# A nanobody against ferrous iron transport protein A

A methionine on a helix, close to a phenylalanine on a neighbouring strand, marks this site on ferrous iron transport protein A from Actinomycetota. Around it lie leucines, charged side chains and a strand edge available for backbone hydrogen bonds.

Target sequence: MGPRHGQGKHSAGRRNSEVVRLGDLKPGTTGTIQRLSCNRRLRRRLMNMGVVAGTPFEIERVAPLGDPVELKLKDFHLTLRNEEAGDIWVEVDDE

Starting nanobody, numbered sequentially along its chain: DVQLVESGGGLVNPGGSLRLSCAASGRSISTDDMGWFRQAPGKEREFVVAILPEDITLDAVSLEGRFTISRDNAKNTVYLQINSLRPEDTAVYYCASFKLRPGMRFSDSSFVDYWGQGTLVTVSS

This is the structural model for those sequences.
């Protein structure tokens, strides 16, 4: 007895792509590169290393002062300064 | 002409540490991409670590962060710090100079412009 209709529309999986800065993420966060907004020289170098839209990543480690940031890609870890990480926009995985 | 000369190899015990040096001549390393590769007996040469002029570094995931690259531009020298040495780290270690290019893959070392002669690291019990 008793109705149990307390259900609302709370699906987190229905949000549009939430794009955040890589440099704001905490260790263990996974996601996908969305866009590089850094200067042209750095953008080209990152793209040459395979950091492009669609590249999956995991934040492996953030140093105690927030700099540097280490992210894990398929074949290598990439360690960046926070200022560089702040210019990389990502979509965080729904987990 | 660019020449790279590695040093610091030798026999070390498991769990130990070792620092390799690569002295460059013929051009400044401050504008180059520099790295270390290694070749174990019977295996292909494999990527270990790299450092870019922006102080961006890369290291191979399979090596679990035990290898650290650094650079001293005033001495025109790069270093490889190897920690927690294991017998499978036994290899000839090569210094490399290169420029990142589109489509480049670290599993294919043909992109390297200059190699050193190599220095042998042997890890034993």
């Amino acid at each position: 007895m008793g109705p149990r209709h307390g259900q609302g529309k709370h699906s987190a999986g229905r949000r549009n792509s939430e794009v955040v800065r890589l440099g704001d993420l905490k260790p263990g966060t996974t996601g996908t590169i969305q866009r590089l907004s850094c200067n042209r020289r750095l953008r080209r170098r990152l793209m040459n290393m395979g950091v492009v839209a669609g590249t999956p990543f995991e934040i492996e480690r953030v140093a105690p002062l927030g700099d540097p940031v280490e992210l894990k890609l398929k074949d290598f870890h990439l360690t960046l300064r926070n200022e560089e990480a702040g210019d990389i926009w990502v979509e965080v995985d729904d987990e | 002409d660019v020449q790279l000369v590695e040093s610091g190899g030798g026999l070390v015990n498991p769990g130990g540490s070792l620092r390799l040096s690569c002295a460059a001549s013929g051009r400044s390393i401050s504008t180059d991409d520099m790295g270390w590769f290694r070749q174990a007996p019977g295996k292909e040469r494999e990527f270990v670590v790299a450092i870019l002029p922006e102080d961006i570094t890369l290291d191979a995931v399979s090596l679990e962060g035990r290898f650290t690259i650094s650079r001293d531009n005033a001495k025109n020298t790069v270093y490889l710090q190897i920690n927690s040495l294991r017998p499978e780290d036994t290899a000839v270690y090569y210094c490399a100079s290169f420029k990142l290019r589109p489509g480049m893959r670290f599993s294919d070392s043909s992109f390297v412009d200059y190699w050193g002669q190599g220095t042998l690291v042997t890890v034993s019990s």

All structures and binding effects here are model predictions, and experiments might show otherwise. Each step mutates the template, meaning the best design so far, and is compared with it.

## 1. Leu58Ala + Ser109Thr

The binder's Leu58, in CDR2, rests against target Met49, Phe76 and Leu78, while Ser109 in CDR3 makes no lasting contact. The predicted effect is strongly positive, and both mutations enter the template. Ala58 keeps only Phe76 and Thr109 stays off the target, but the binder's Phe106 now meets Met49 and Phe76. The smaller residue probably makes room for that ring, although the two mutations are not separated here.

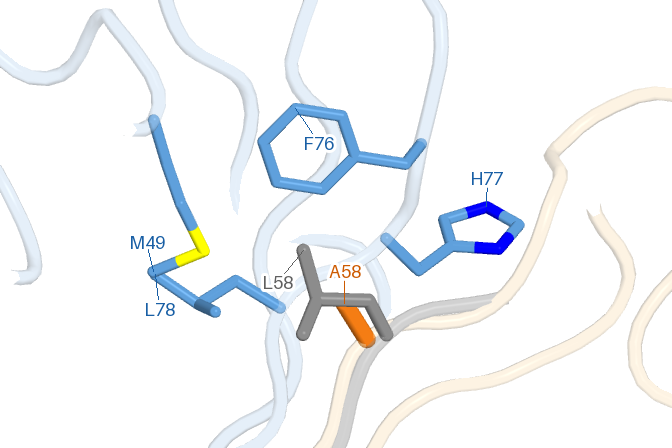
Leu58Ala beside target Met49, Phe76 and Leu78, with the old side chain gray, the new one orange and the target blue. These views use one predicted model apiece and draw its polar contacts as dashes; some don't hold up in repeat predictions, and the text doesn't count them.

## 2. Asp33Gly + Pro102Val

Asp33 in CDR1 forms a salt bridge with target Arg45, and Pro102 in CDR3 leans on target Asn48. Together the mutations have a large negative predicted effect. No reliable binding arrangement emerges; losing the charge pair or the proline's rigidity could be responsible.

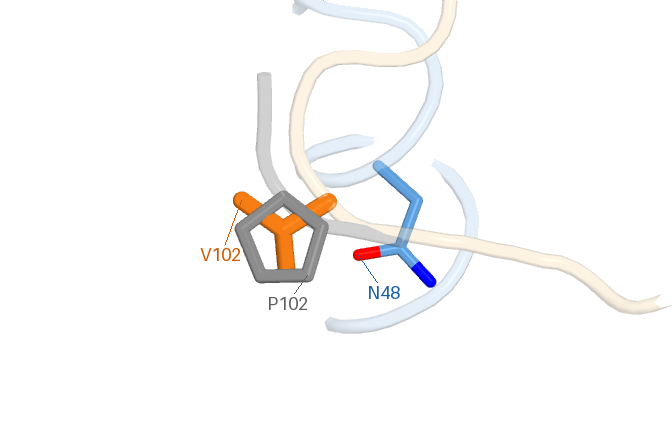
Pro102Val near target Asn48.

## 3. Arg101Lys + Phe106Asp

In CDR3, Arg101 grazes target Asn48, and Phe106 covers target Met49 and Phe76. The prediction is strongly negative. Lys101 keeps the faint contact, whereas Asp106 has no stable partner. The likelier culprit is aspartate, a poor substitute for a ring on a nonpolar patch.

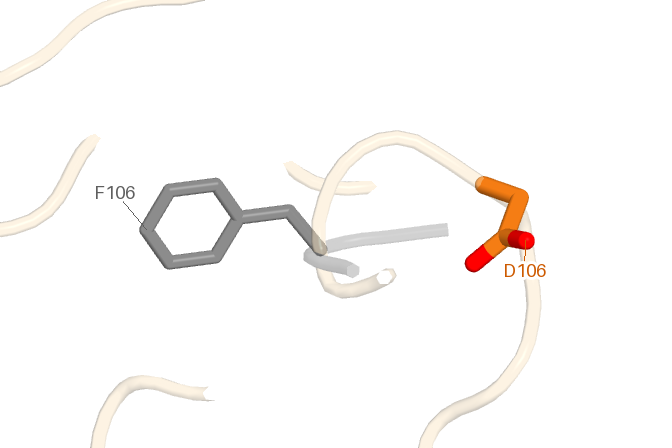
Phe106Asp, with the old binder laid onto the new pose and no target residue close enough to draw.

## 4. Leu100Tyr

Leu100 in CDR3 lies against target Met49 and makes a backbone hydrogen bond to target Asn48. Tyrosine has a large negative predicted effect. The complex cannot be modelled with confidence, perhaps because the rigid ring fits leucine's space poorly.

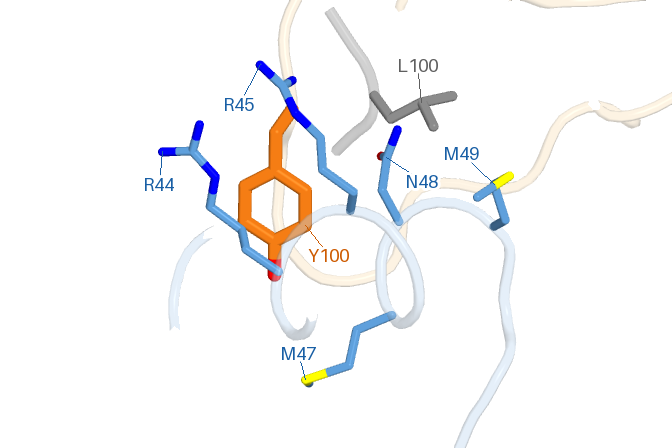
Leu100Tyr among target Arg44, Arg45, Asn48 and Met49.

## 5. Ala58Met

Ala58 touches only target Phe76. Lengthening it is strongly negative in the prediction. Met58 reaches both Met49 and Phe76, but the binder's Phe106 loses both. The two side chains appear to compete for one patch, which the aromatic ring serves better.

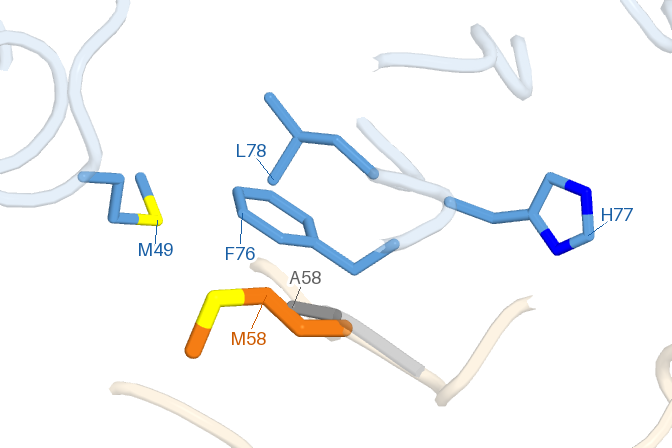
Ala58Met beside target Met49 and Phe76.

## 6. Thr31Asp + Met104Thr

Thr31 in CDR1 has no regular partner, and Met104 in CDR3 brushes target Asn48. The predicted effect is neutral, so the template stays. Asp31 skims target Arg41 and Arg45 without forming a salt bridge, and Thr104 remains marginal at Asn48.

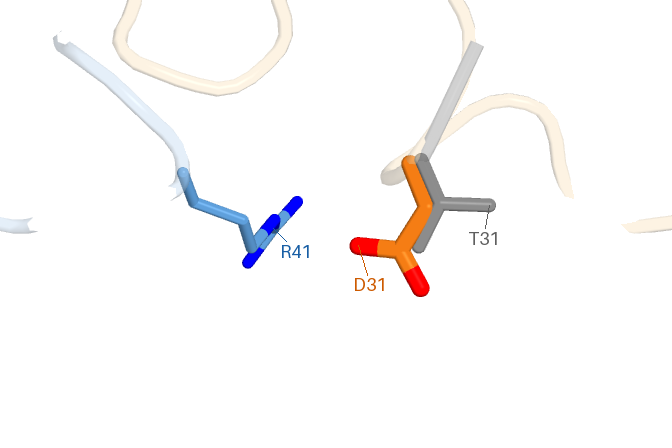
Thr31Asp near target Arg41.

## 7. Leu52Trp + Leu100Ser

Leu52 in CDR2 lightly touches target Arg45 and Met49; Leu100 contacts Met49 and Asn48. This pair has a negative predicted effect. Trp52 presses on Arg45 and Met49, and Ser100 retains the backbone bond, but positions 100 and 106 both lose Met49. Tryptophan apparently does not make up for that nonpolar cover, and may itself disturb it.

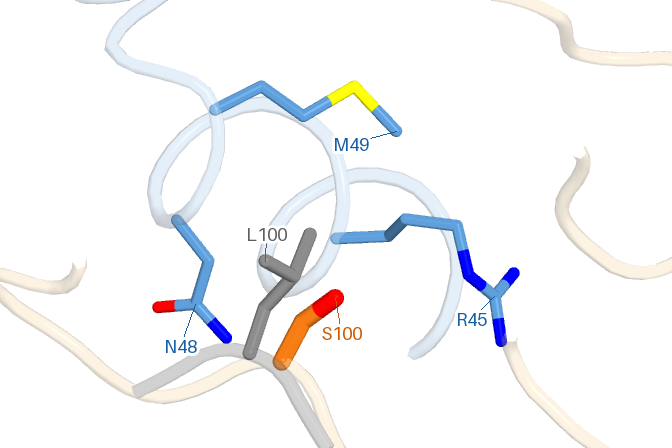
Leu100Ser beside target Arg45, Asn48 and Met49.

## 8. Leu100Met

Here Leu100, the neighbour of target Asn48 and Met49, gives way to an unbranched chain. The predicted effect is negative. Met100 preserves the existing contacts and adds packing on Asn48, so lost contacts do not explain the result. Its greater flexibility may be a cost.

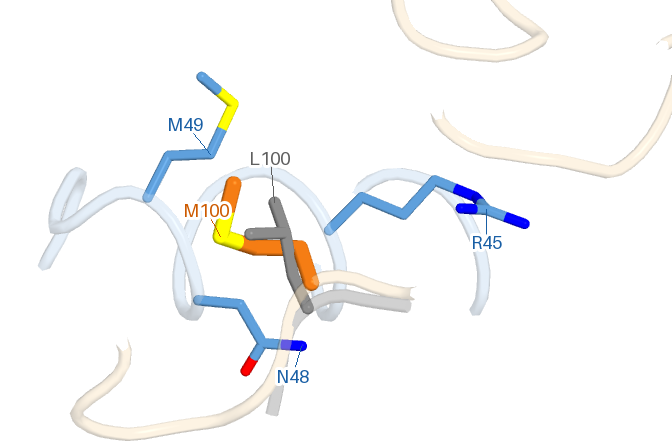
Leu100Met beside target Asn48 and Met49.

## 9. Ala58Leu

Ala58, next to target Phe76, reverts to leucine while Thr109 remains. A large negative effect is predicted, with no dependable pose. This reversal points to alanine as the source of the gain in step 1.

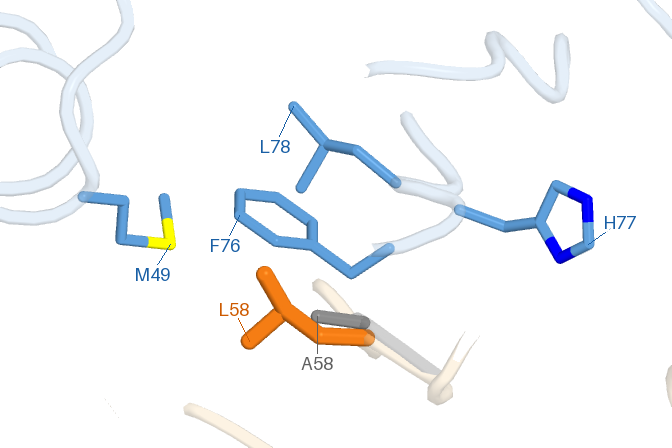
Ala58Leu near target Met49, Phe76 and Leu78.

## 10. Ile56Leu + Leu100Met

Ile56 in CDR2 nestles against target Leu78, Leu80 and Glu84, and Leu100 adjoins Asn48 and Met49. The predicted effect is strongly negative. Met100 behaves as in step 8, while Leu56 keeps the two leucines but loses Glu84. The setback exceeds that of Met100 alone, suggesting that isoleucine's branching matters.

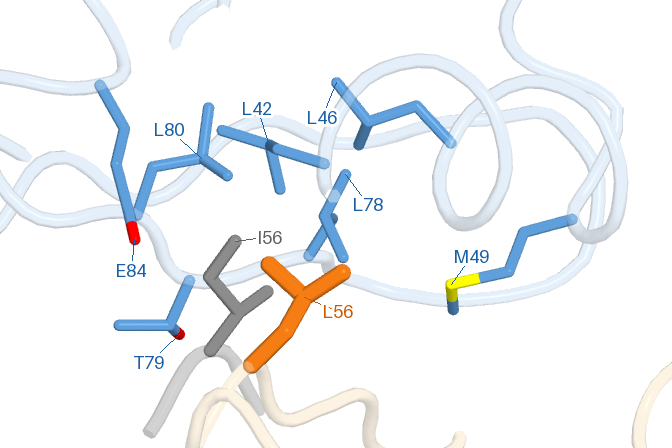
Ile56Leu among target Leu78, Leu80 and Glu84.

## 11. Ala58Leu + Met104His

Ala58 contacts target Phe76, and Met104 just reaches target Asn48. The prediction turns sharply negative and yields no trustworthy pose. Leu58 alone does the same, so little can be learned about histidine.

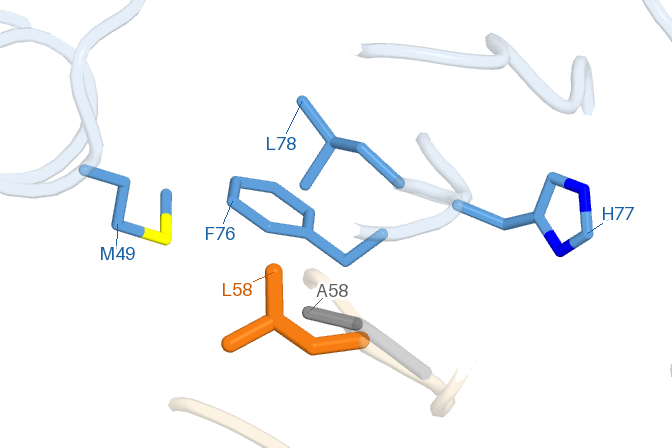
Ala58Leu near target Met49 and Phe76.

## 12. Asp33Lys + Arg101Ile

Asp33 pairs with target Arg45, while Arg101 has only a glancing contact with target Asn48. Their replacement has a large negative predicted effect, leaving the binder's placement uncertain. Lysine would set a positive charge against Arg45. Both designs lacking Asp33 fare badly, though each carries a second mutation.

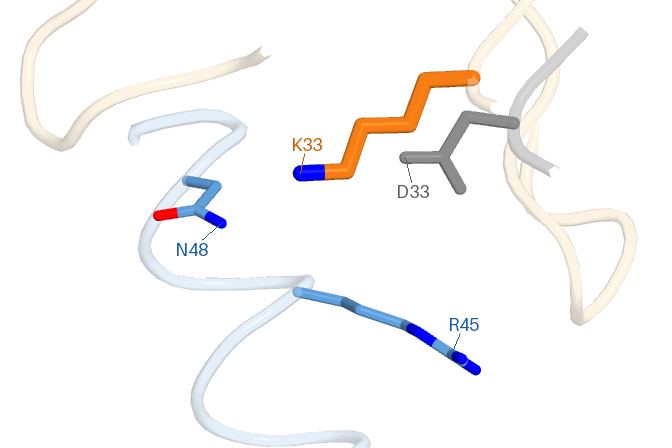
Asp33Lys near target Arg45 and Asn48.

## 13. Thr57Glu

Thr57 in CDR2 bonds backbone to backbone with target Thr79. For glutamate the predicted effect is negative. The bond survives and Glu57 adds a salt bridge to target Arg81, but the binder's Ile56 loses Glu84. An exposed charge pair may be worth less than threonine's preference for strand geometry and the packing next door.

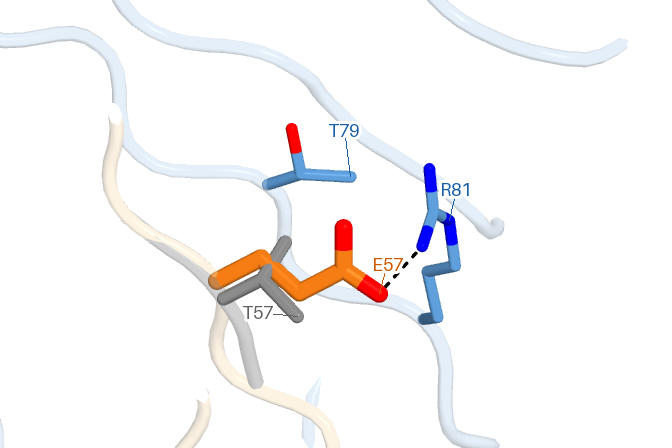
Thr57Glu beside target Thr79 and Arg81.

## 14. Pro53Val

Pro53 in CDR2 sits against target Arg45. The predicted effect is positive, and Val53 joins the template. Valine touches Arg45 only faintly, while the binder's Leu100 gains packing on Asn48. Removing the proline ring may let the loops settle better, as the direct contact does not explain the gain.

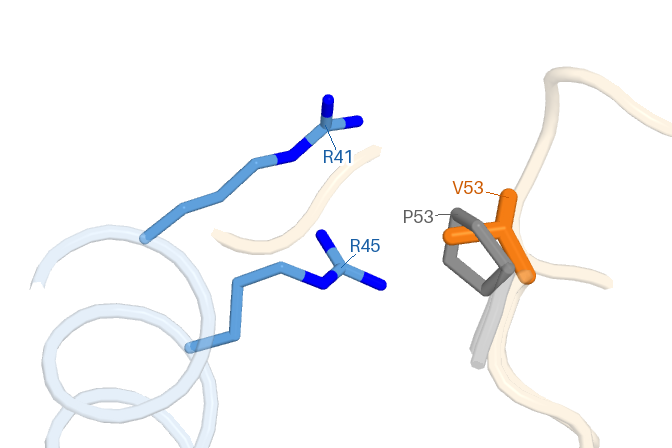
Pro53Val near target Arg41 and Arg45.

## 15. Asp55Glu

Asp55 in CDR2 has no persistent contact with the target. The prediction is essentially unchanged, and aspartate stays. Glu55 keeps the same charge and likewise finds no partner.

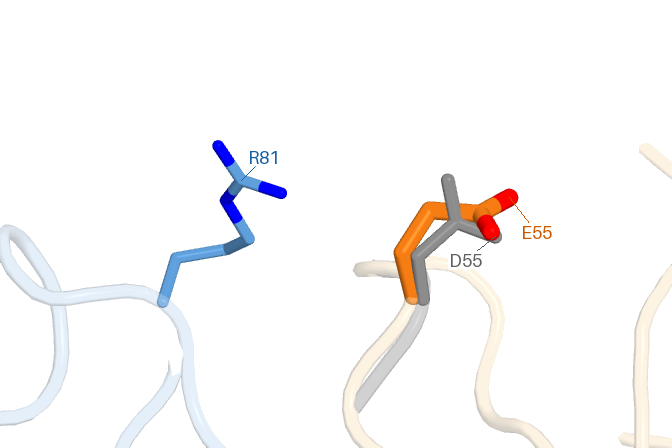
Asp55Glu near target Arg81.

## 16. Met104Phe

Met104 lies at the fringe of target Asn48. Phenylalanine gives a positive predicted effect and is carried forward. Its ring settles on Met49, although the binder's Ala58 loses Phe76 and Leu100 loses its packing on Asn48. Aromatic rings associate well with methionine's polarizable sulfur, which plausibly outweighs those losses.

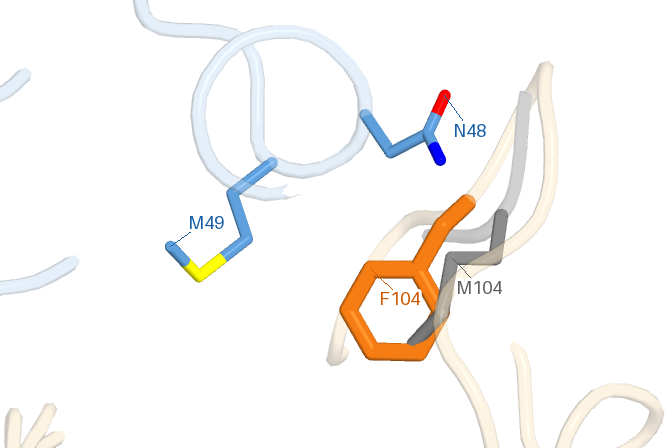
Met104Phe beside target Asn48 and Met49.

## 17. Leu100Tyr

In the current template, Leu100 rests on target Arg45 and Met49. The predicted effect of tyrosine is again strongly negative. Tyr100 meets Arg44, Arg45 and Asn48 but leaves Met49, and the binder's Arg101 and Phe104 gain contacts with Asn48. These polar neighbours seem a poor exchange for leucine's fit against the methionine.

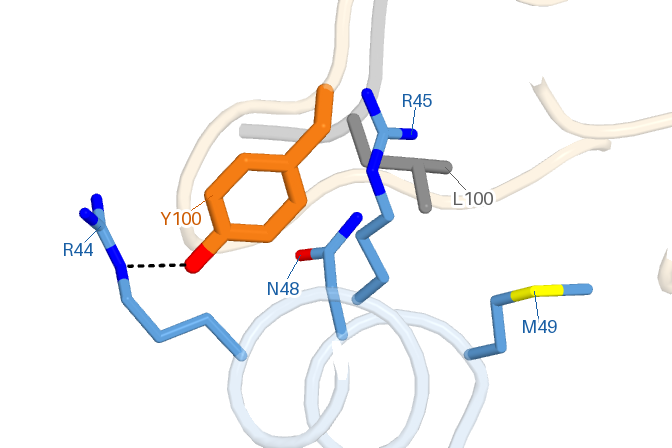
Leu100Tyr among target Arg44, Arg45, Asn48 and Met49.

## 18. Val53Thr

Val53 makes slight contact with target Arg45. Threonine, similar in shape, is neutral in the prediction and is not adopted. It hydrogen bonds to Arg45, and the binder's Glu54 gains a salt bridge with Arg41. Such bonds may do little more than replace those made with water.

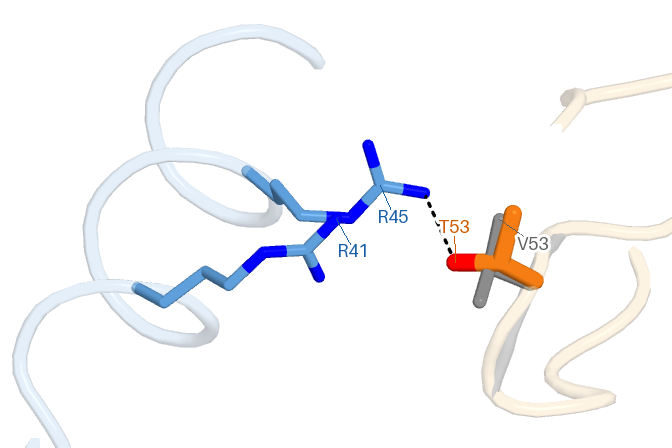
Val53Thr near target Arg41 and Arg45.

## 19. Ile56Ala

Ile56 fills the space beside target Leu78, Leu80 and Glu84. Trimming it has a negative predicted effect. Ala56 only skims Leu78, Thr79 and Leu80, probably leaving this nonpolar hollow underfilled. Renewed contacts from Ala58 to Phe76 and from Leu100 to Asn48 do not compensate.

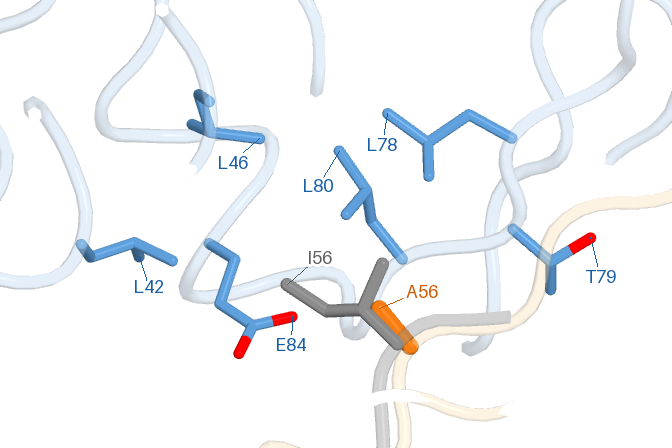
Ile56Ala among target Leu78, Thr79, Leu80 and Glu84.

## What the target asks of a binder

The best design comes from step 16 and carries Pro53Val + Leu58Ala + Met104Phe + Ser109Thr. Its interface is modelled with confidence, and its predicted improvement over the start is large.

Final sequence: DVQLVESGGGLVNPGGSLRLSCAASGRSISTDDMGWFRQAPGKEREFVVAILVEDITADAVSLEGRFTISRDNAKNTVYLQINSLRPEDTAVYYCASFKLRPGFRFSDTSFVDYWGQGTLVTVSS

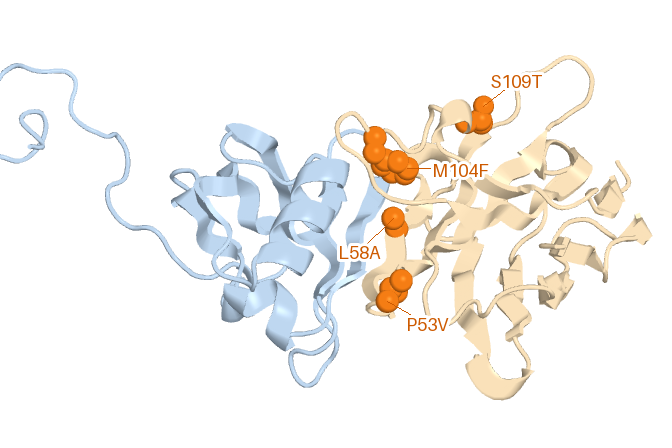
The final complex, with the target pale blue, the binder pale orange and the side chains that differ from the start as orange spheres.

The predictions favor nonpolar cover for target Met49, supplied by the binder's Leu52, Leu100, Phe104 and Phe106, the last also reaching target Phe76. Position 58 does best small, apparently leaving room for Phe106. Isoleucine suits position 56, against target Leu78, Leu80 and Glu84, and valine or threonine suits position 53.

The polar framework of the predicted interface is worth preserving. The binder's acidic Asp33 and Glu54 pair with target Arg45, while Thr57, Asp59 and Val61 make backbone bonds to target Thr79, His77 and Asp75, respectively. Glu54, Asp59 and Val61 are never mutated, so their side-chain preferences remain untested.

The predictions discourage long side chains at 58, leucine or alanine at 56, and the replacements tried for Leu100, and probably also a charge at 106 or loss of the acid at 33. Added polar bonds at the rim bring no predicted gain, so a close nonpolar fit around target Met49 is the better guide.